Client: The target is the heme NO-binding domain-containing protein from Enhygromyxa salina.

Target sequence: MAGMVLGRYFKLVVTQLLDASAGLDQLAARVESLDDAGEYDWAEFTAAVRLAAATVTELDLVSIGKRIVAASKPEFERWGFDSAEAVLTDLDTPFGAAIIDPPEHDRMTTAKYEPGYAVLRAGAVHPPALVEGYLRGVVEMYGGSVNDLACHKVHMDGQPFHLIELRWWTPSRVTRRLSSSPRVRRVA

Starting minibinder sequence: GKLDWTVKAPGWTLAEKRAALRKIADFIKKVSRDPENIAAHEAELREDLARVFLGPFTLEVRQ

Modelled complex:
């Protein structure tokens, strides 16, 4: 029906937003009460995000988005997503890991992928600047640089969402390997 | 290049909507590389969408 989200993700996202906002004591108390392994309504989560983000600047939302994906990096790697390319080729898998059956128009997915170029879909329930932060963060935390990012609005059958055009660059395989954090050797 | 558009396709299945999304993404790339020919790219998108879906739809694209 409406979808569910794990408490650990709910807490991660909304706590970061609350740190940049003020006067939301009831929401802060709600978030603190959540169990990491608990399942909570997707609608409650998206309403909490909307409320917490309402007074946060776009620059801060981008910065928060980068922090959220950086904090999620160990979980991405547990799912086998150890590069920007791996994540951006299949955005739904790492970004959907903590979300259970959300409405289709709310999903974060990859609409198009080519080396160094992608079109990503994000439901309008996600603040656009926060999504920008997620995408920039994915590229940057794996050692790349974003060359261009453009957000396009789509309204399909009364359901709004965004398509984000992303161009980026990553260092050569040799450079990336030498600068990589400690890891189990990748399967060749 | 920021675009805003509306698609009304009430009879499309989920699979058709996903296929349409891929065609819209192709259009975005074409326009970003060739903005002087946006009308031709929009006409191609309309034809691509007609191949994805058998029923009526409308498409409105704004800059």
């Amino acid at each position: 029906m409406a979808g569910m989200v794990l408490g650990r993700y709910f807490k991660l996202v909304v706590t970061q937003l609350l740190d940049a906002s003020a006067g939301l004591d009831q929401l802060a108390a709600r978030v603190e009460s959540l169990d990491d392994a608990g399942e909570y309504d997707w609608a409650e989560f998206t309403a909490a995000v909307r409320l917490a983000a309402a007074t946060v600047t776009e620059l801060d939302l981008v910065s928060i988005g980068k922090r959220i994906v950086a904090a999620s990096k160990p979980e991405f790697e547990r799912w086998g997503f150890d590069s920007a390319e791996a994540v951006l080729t299949d955005l739904d898998t790492p970004f959907g890991a903590a979300i259970i059956d959300p409405p289709e128009h709310d999903r974060m997915t990859t609409a198009k992928y080519e080396p160094g170029y992608a079109v990503l879909r994000a439901g309008a329930v996600h603040p656009p600047a926060l999504v920008e932060g997620y995408l920039r963060g994915v590229v940057e935390m794996y050692g790349g640089s974003v060359n261009d990012l453009a957000c396009h609005k789509v309204h399909m059958d009364g359901q709004p969402f965004h398509l984000i055009e992303l161009r980026w660059w990553t260092p050569s395989r040799v450079t990336r390997r030498l600068s990589s954090s400690p890891r189990v050797r990748r399967v060749a | 290049g920021k675009l805003d558009w509306t698609v009304k396709a009430p009879g499309w299945t989920l699979a058709e909507k996903r296929a349409a999304l891929r065609k819209i993404a192709d259009f975005i790339k074409k326009v970003s590389r060739d903005p002087e020919n946006i009308a031709a790219h929009e006409a191609e998108l309309r034809e691509d969408l007609a191949r994805v879906f058998l029923g009526p739809f409308t498409l409105e694209v704004r800059q």

Consultant: Nothing here is measured; the structures and all effects on binding are computed predictions.

Client: Is the binder with D4E and K17R predicted to be weaker or stronger?

Consultant: Neither, so the starting design remains the incumbent. On the binder's first strand, Glu4 still rests against target Lys153 and adds a hydrogen bond to His155. On its first helix, Arg17 keeps lysine's contact with target Met156 and salt bridge to Asp157. Binder Leu21 loses touch with target Leu163. Both mutations conserve charge, which may explain the tie.

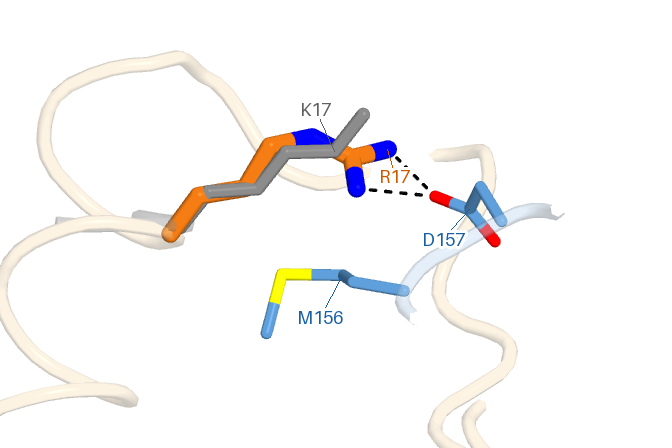
K17R beside target Met156 and Asp157, with the old side chain gray, the new one orange and target residues blue. Only one of the repeated predictions is pictured each time, with dashes for its possible hydrogen bonds; only those that persist from model to model count as bonds in the text.

Client: Which direction does predicted binding move with K29A?

Consultant: Upward, and this variant becomes the incumbent. Lys29 on the binder helix lies against target Lys112, Glu114 and Tyr117, forming a salt bridge with the glutamate. Alanine keeps only Lys112 and Tyr117. Binder Leu3 and Ala25 also lose packing against target His152 and Lys112, respectively. These losses don't explain a gain, though removing a positive charge beside Lys112 may help.

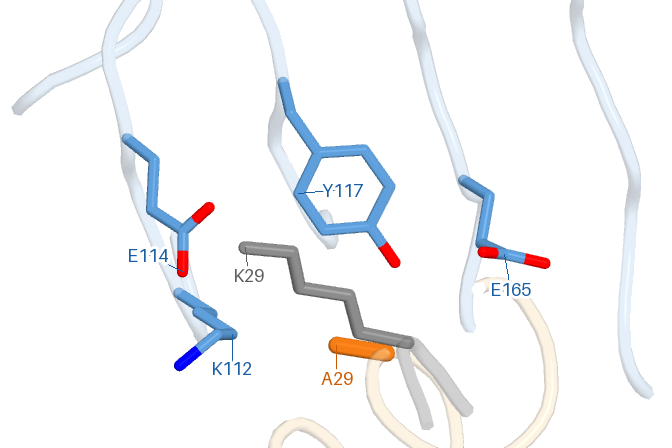
K29A with target Lys112, Glu114, Tyr117 and Glu165.

Client: What is your best estimate: does L21N strengthen, weaken or preserve binding?

Consultant: Weakens it greatly, by this prediction, so leucine stays. Leu21 on the binder helix nestles among target Ala111, Arg121, Phe161 and Leu163. With asparagine, the binder has no reliable placement on the target. A strongly polar amide probably suits this largely greasy patch poorly.

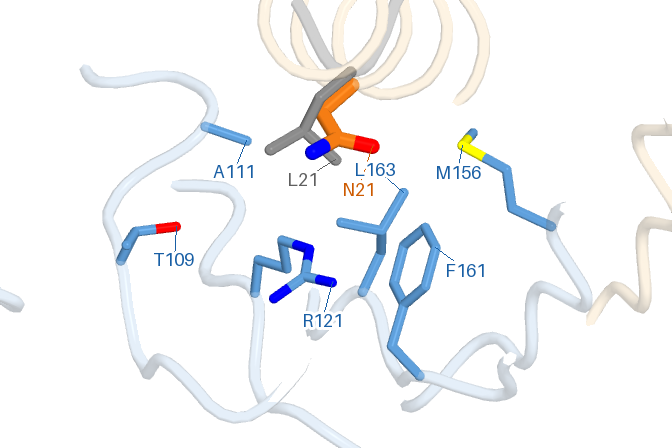
L21N among target residues including Ala111, Arg121, Phe161 and Leu163.

Client: How does R33H change predicted affinity?

Consultant: Probably lowers it, and the incumbent stands. There, Arg33 on the binder helix forms a salt bridge with target Glu114. Histidine, shorter and mostly uncharged, only grazes target Arg167. The likely cost is giving up that bridge with almost nothing in exchange.

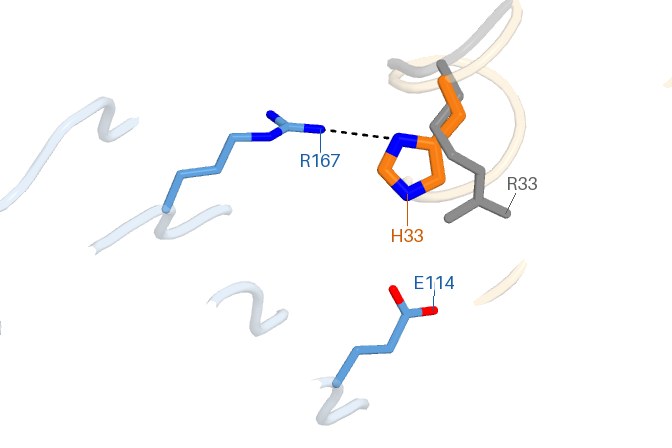
R33H with target Glu114 and Arg167.

Client: If we swap in T6I, does the binder hold on any differently?

Consultant: Not really; the predicted hold is as before, so threonine stays. Either side chain on the binder strand leans against target His155, suggesting that threonine's hydroxyl adds little.

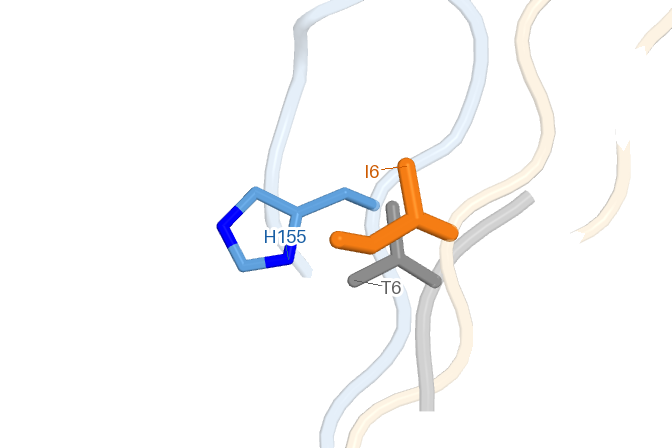
T6I beside target His155.

Client: Weaker or stronger with G11K?

Consultant: Neither, as modelled, and glycine remains. Gly11 in a binder loop just brushes target Asp157, while lysine finds no lasting partner. An opposite charge nearby does not guarantee a salt bridge.

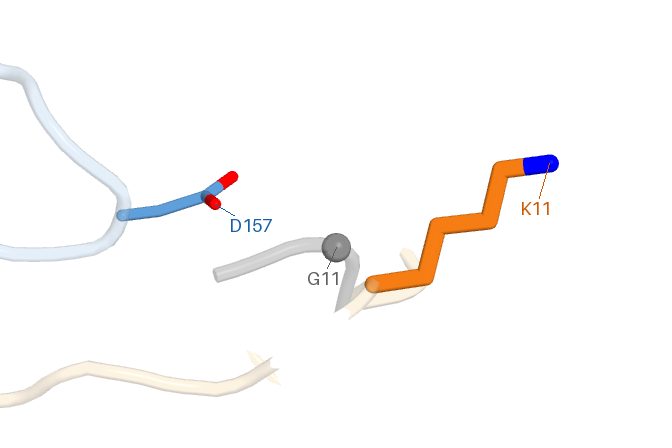
G11K near target Asp157.

Client: Which way does binding move with V7L?

Consultant: Nowhere; the prediction stays about flat, and valine stays. Both residues pair the binder strand with target His155, backbone to backbone. Leucine adds a backbone bond to target Asp157 and packing against Met156, but valine makes those in the starting design too, so the larger side chain seems to offer little new.

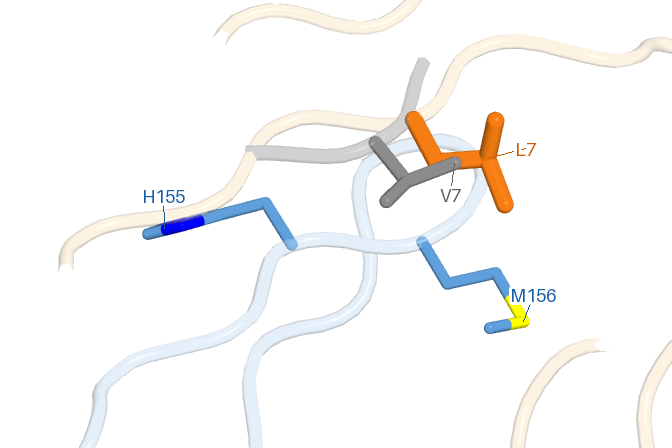
V7L with target His155 and Met156.

Client: Would you estimate that S32W strengthens, weakens or preserves binding?

Consultant: Weakens it sharply, by this prediction, so it is dropped. Ser32 on the binder helix hydrogen-bonds to target Glu165 and Arg167. Tryptophan instead lies against Tyr117 and Arg167. Elsewhere, binder Arg18 is no longer close to the like charge of target Arg107. A bulky, rigid ring is probably a poor trade for polar interactions on this charged surface.

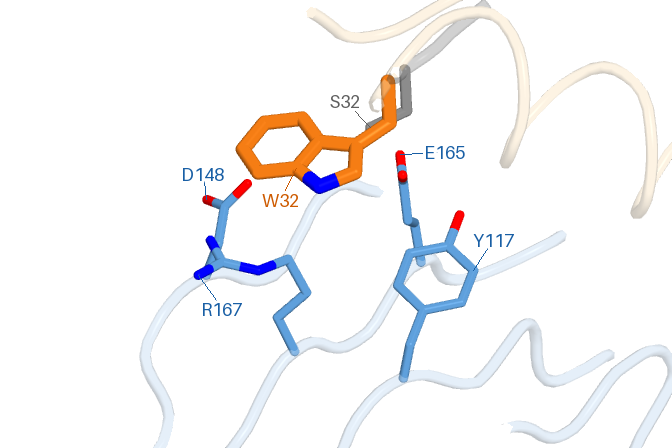
S32W with target Tyr117, Asp148, Glu165 and Arg167.

Client: How do K2V and L21T together change affinity?

Consultant: They probably raise it, as computed, and both join the incumbent. Binder position 2, in a loop, only skims target Cys151 and His152 with either residue. On the helix, Thr21 keeps just target Phe161 from leucine's partners, and binder Thr6 loses its contact with target His155. Fewer contacts don't explain the gain, and neither mutation can be credited alone. Unlike asparagine, threonine offers the phenylalanine a methyl group, which may be why it is tolerated.

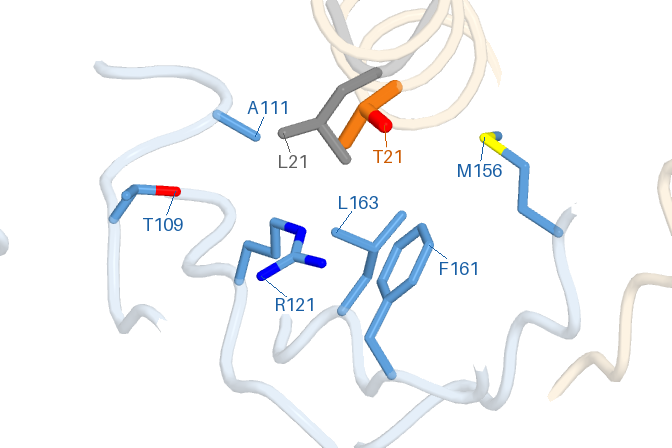
L21T among target residues including Ala111, Arg121, Phe161 and Leu163.

Client: With A25D swapped in, is the hold any different?

Consultant: Yes, the binder is predicted to lose hold badly, so alanine stays. Ala25 on the binder helix fits against target Ala111 and Val119. The aspartate variant has no dependable bound arrangement, plausibly because it forces a larger, charged group into a snug nonpolar spot.

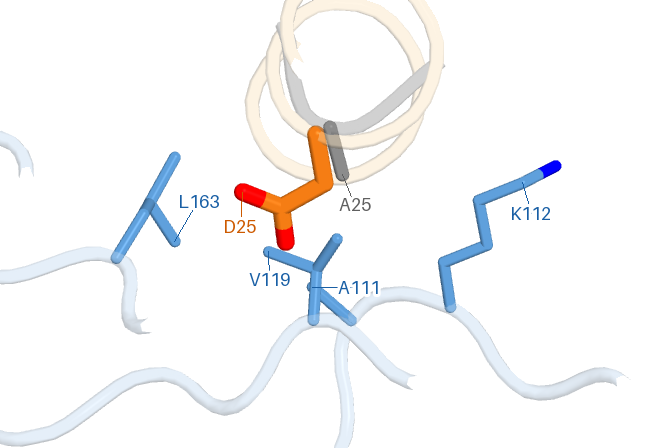
A25D laid onto the earlier design's pose, with target Ala111, Lys112, Val119 and Leu163.

Client: Is the binder with W12A weaker or stronger?

Consultant: Stronger, in the prediction, making it the incumbent. Trp12 in the binder loop rests on target Met156, whereas alanine has only a glancing contact with Asp157. The loop may settle more easily without the large ring, but the contacts themselves don't account for the gain.

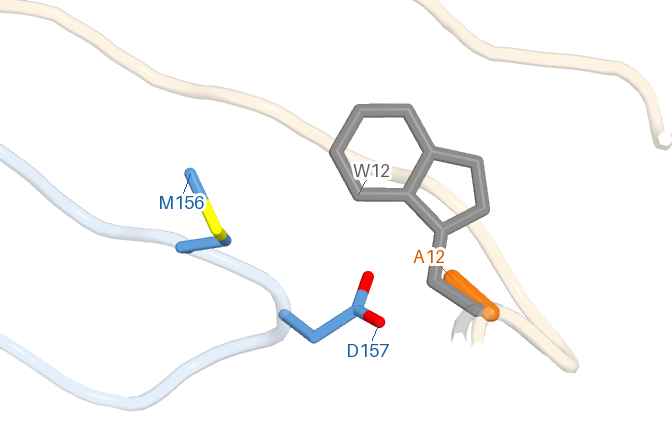
W12A beside target Met156 and Asp157.

Client: Which direction does binding take with W5I?

Consultant: Upward, as modelled, and the mutation is carried forward. Isoleucine gives up tryptophan's packing against target His152 and Val154 but keeps the strand's backbone bonds to Lys153 and His155. Binder Ile24 now reaches target Val154, binder Arg33 comes near the like-charged target Arg167, and binder Val2 leaves target Cys151. A smaller, beta-branched residue may favor the strand and let the helix sit closer.

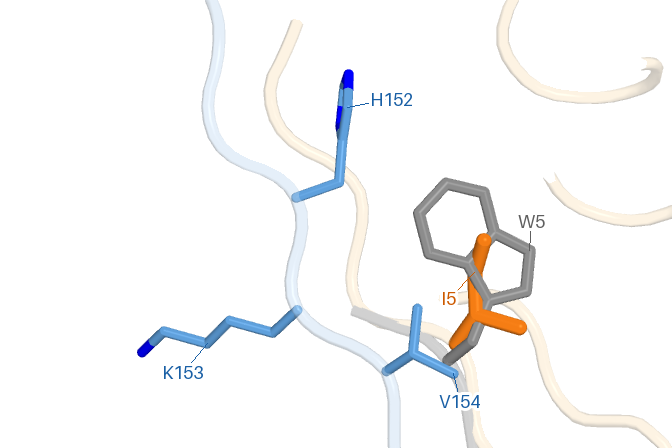
W5I with target His152, Lys153 and Val154.

Client: Your best estimate for D4R: is binding strengthened, weakened or preserved?

Consultant: Preserved, by this prediction, leaving the incumbent in place. Asp4 on the binder strand hardly meets target Lys153 and His155, and arginine puts a positive charge near that lysine. Binder Ile24 loses target Val154, while binder Arg33 moves clear of target Arg167. These changes may be minor or may cancel.

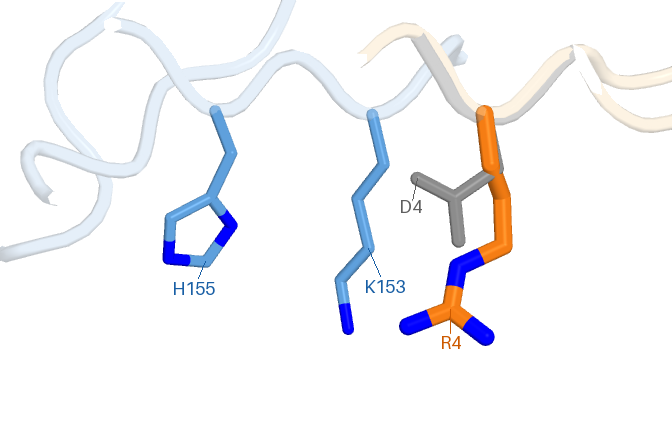
D4R beside target Lys153 and His155.

Client: What does R22D do to affinity?

Consultant: It probably leaves predicted affinity unchanged, so arginine stays. Either residue on the binder helix makes only faint contact with target Ala111, which is presumably why even reversing the charge matters little.

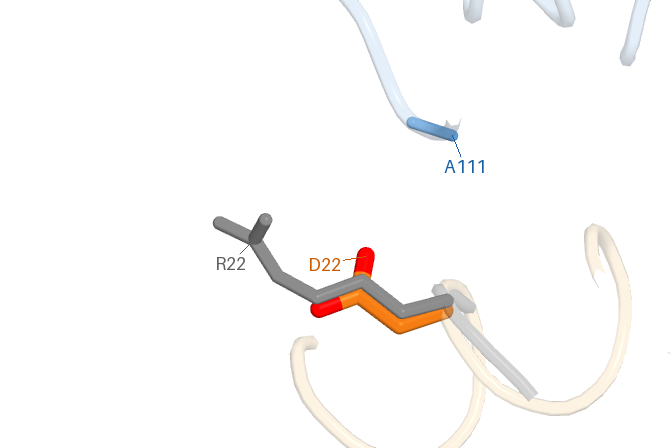
R22D near target Ala111.

Client: If we swap in S32R and R33W together, does the binder hold on differently?

Consultant: Not really; the modelled hold is similar, and neither is kept. Binder Arg32 replaces serine's hydrogen bonds with packing against target Asp148 and Glu165 and a salt bridge to Asp148. Binder Trp33 loses the bridge to target Glu114, but removes the like charge near Arg167 and lies against that residue and Tyr117. New interactions may offset the lost ones, though the pair doesn't reveal either mutation's separate effect.

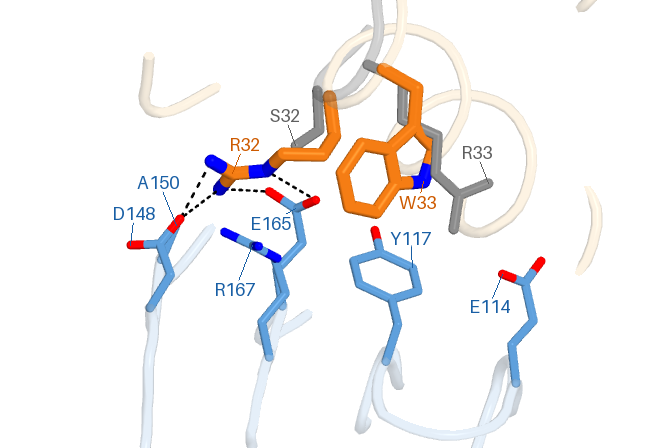
S32R and R33W with target residues including Glu114, Tyr117, Asp148, Glu165 and Arg167.

Client: Weaker or stronger with D4S?

Consultant: Neither, by the prediction, so the incumbent holds. Serine on the binder strand grazes target Lys153 and loses aspartate's slight contact with His155. Together with the glutamate and arginine variants, this suggests the target asks little of this side chain.

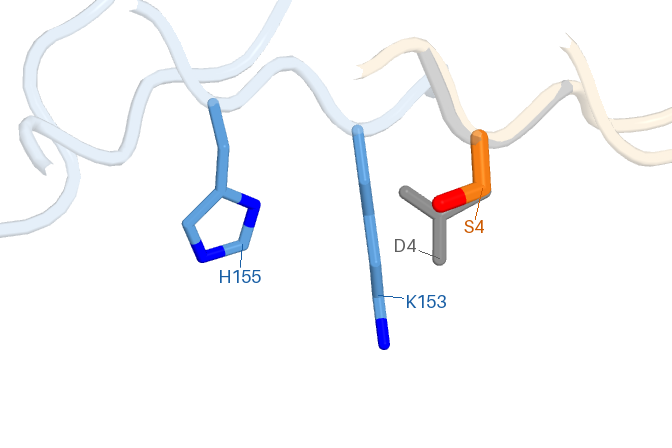
D4S beside target Lys153 and His155.

Client: Which design comes out best overall?

Consultant: The one carrying K2V, W5I, W12A, L21T and K29A. It is predicted to bind far better than the start, with a confidently modelled interface.

Its sequence: GVLDITVKAPGATLAEKRAATRKIADFIAKVSRDPENIAAHEAELREDLARVFLGPFTLEVRQ

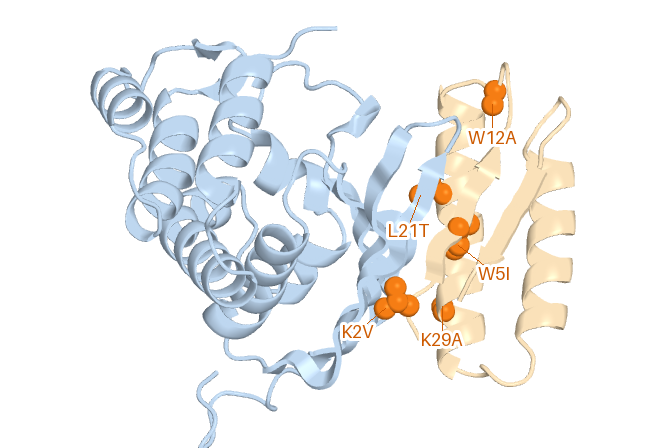
The whole final complex, with the target pale blue, the binder pale orange and side chains that differ from the start as orange spheres.

Client: So what does this target want from a binder?

Consultant: The predictions favor a strand and a helix working together. Binder Leu3, Ile5 and Val7, followed by Ala9 in the loop, make backbone hydrogen bonds along the target from His152 to Asp157. Isoleucine is favored over tryptophan at binder position 5, as is alanine at 12, so more bulk need not help.

On the helix, the favored face is compact and mostly nonpolar. Binder Thr21 meets target Phe161, Ile24 and Ile28 share target Leu163, and Ala25 fits against target Ala111 and Val119. At binder position 29, alanine is preferred to lysine beside target Lys112.

Polar contacts surround that face. Binder Lys17, Arg18, Asp26 and Arg33 form salt bridges with target Asp157, Glu104, Lys112 and Glu114, respectively, and binder Ser32 hydrogen-bonds to target Glu165 and Arg167. Several of these interface positions are never varied, so their importance is inferred from contacts alone.

Binder positions 4, 6, 7, 11 and 22 tolerate the mutations tried. The predictions argue against asparagine at 21, aspartate at 25, tryptophan at 32, and surrendering the salt bridge at 33 without new contacts in return.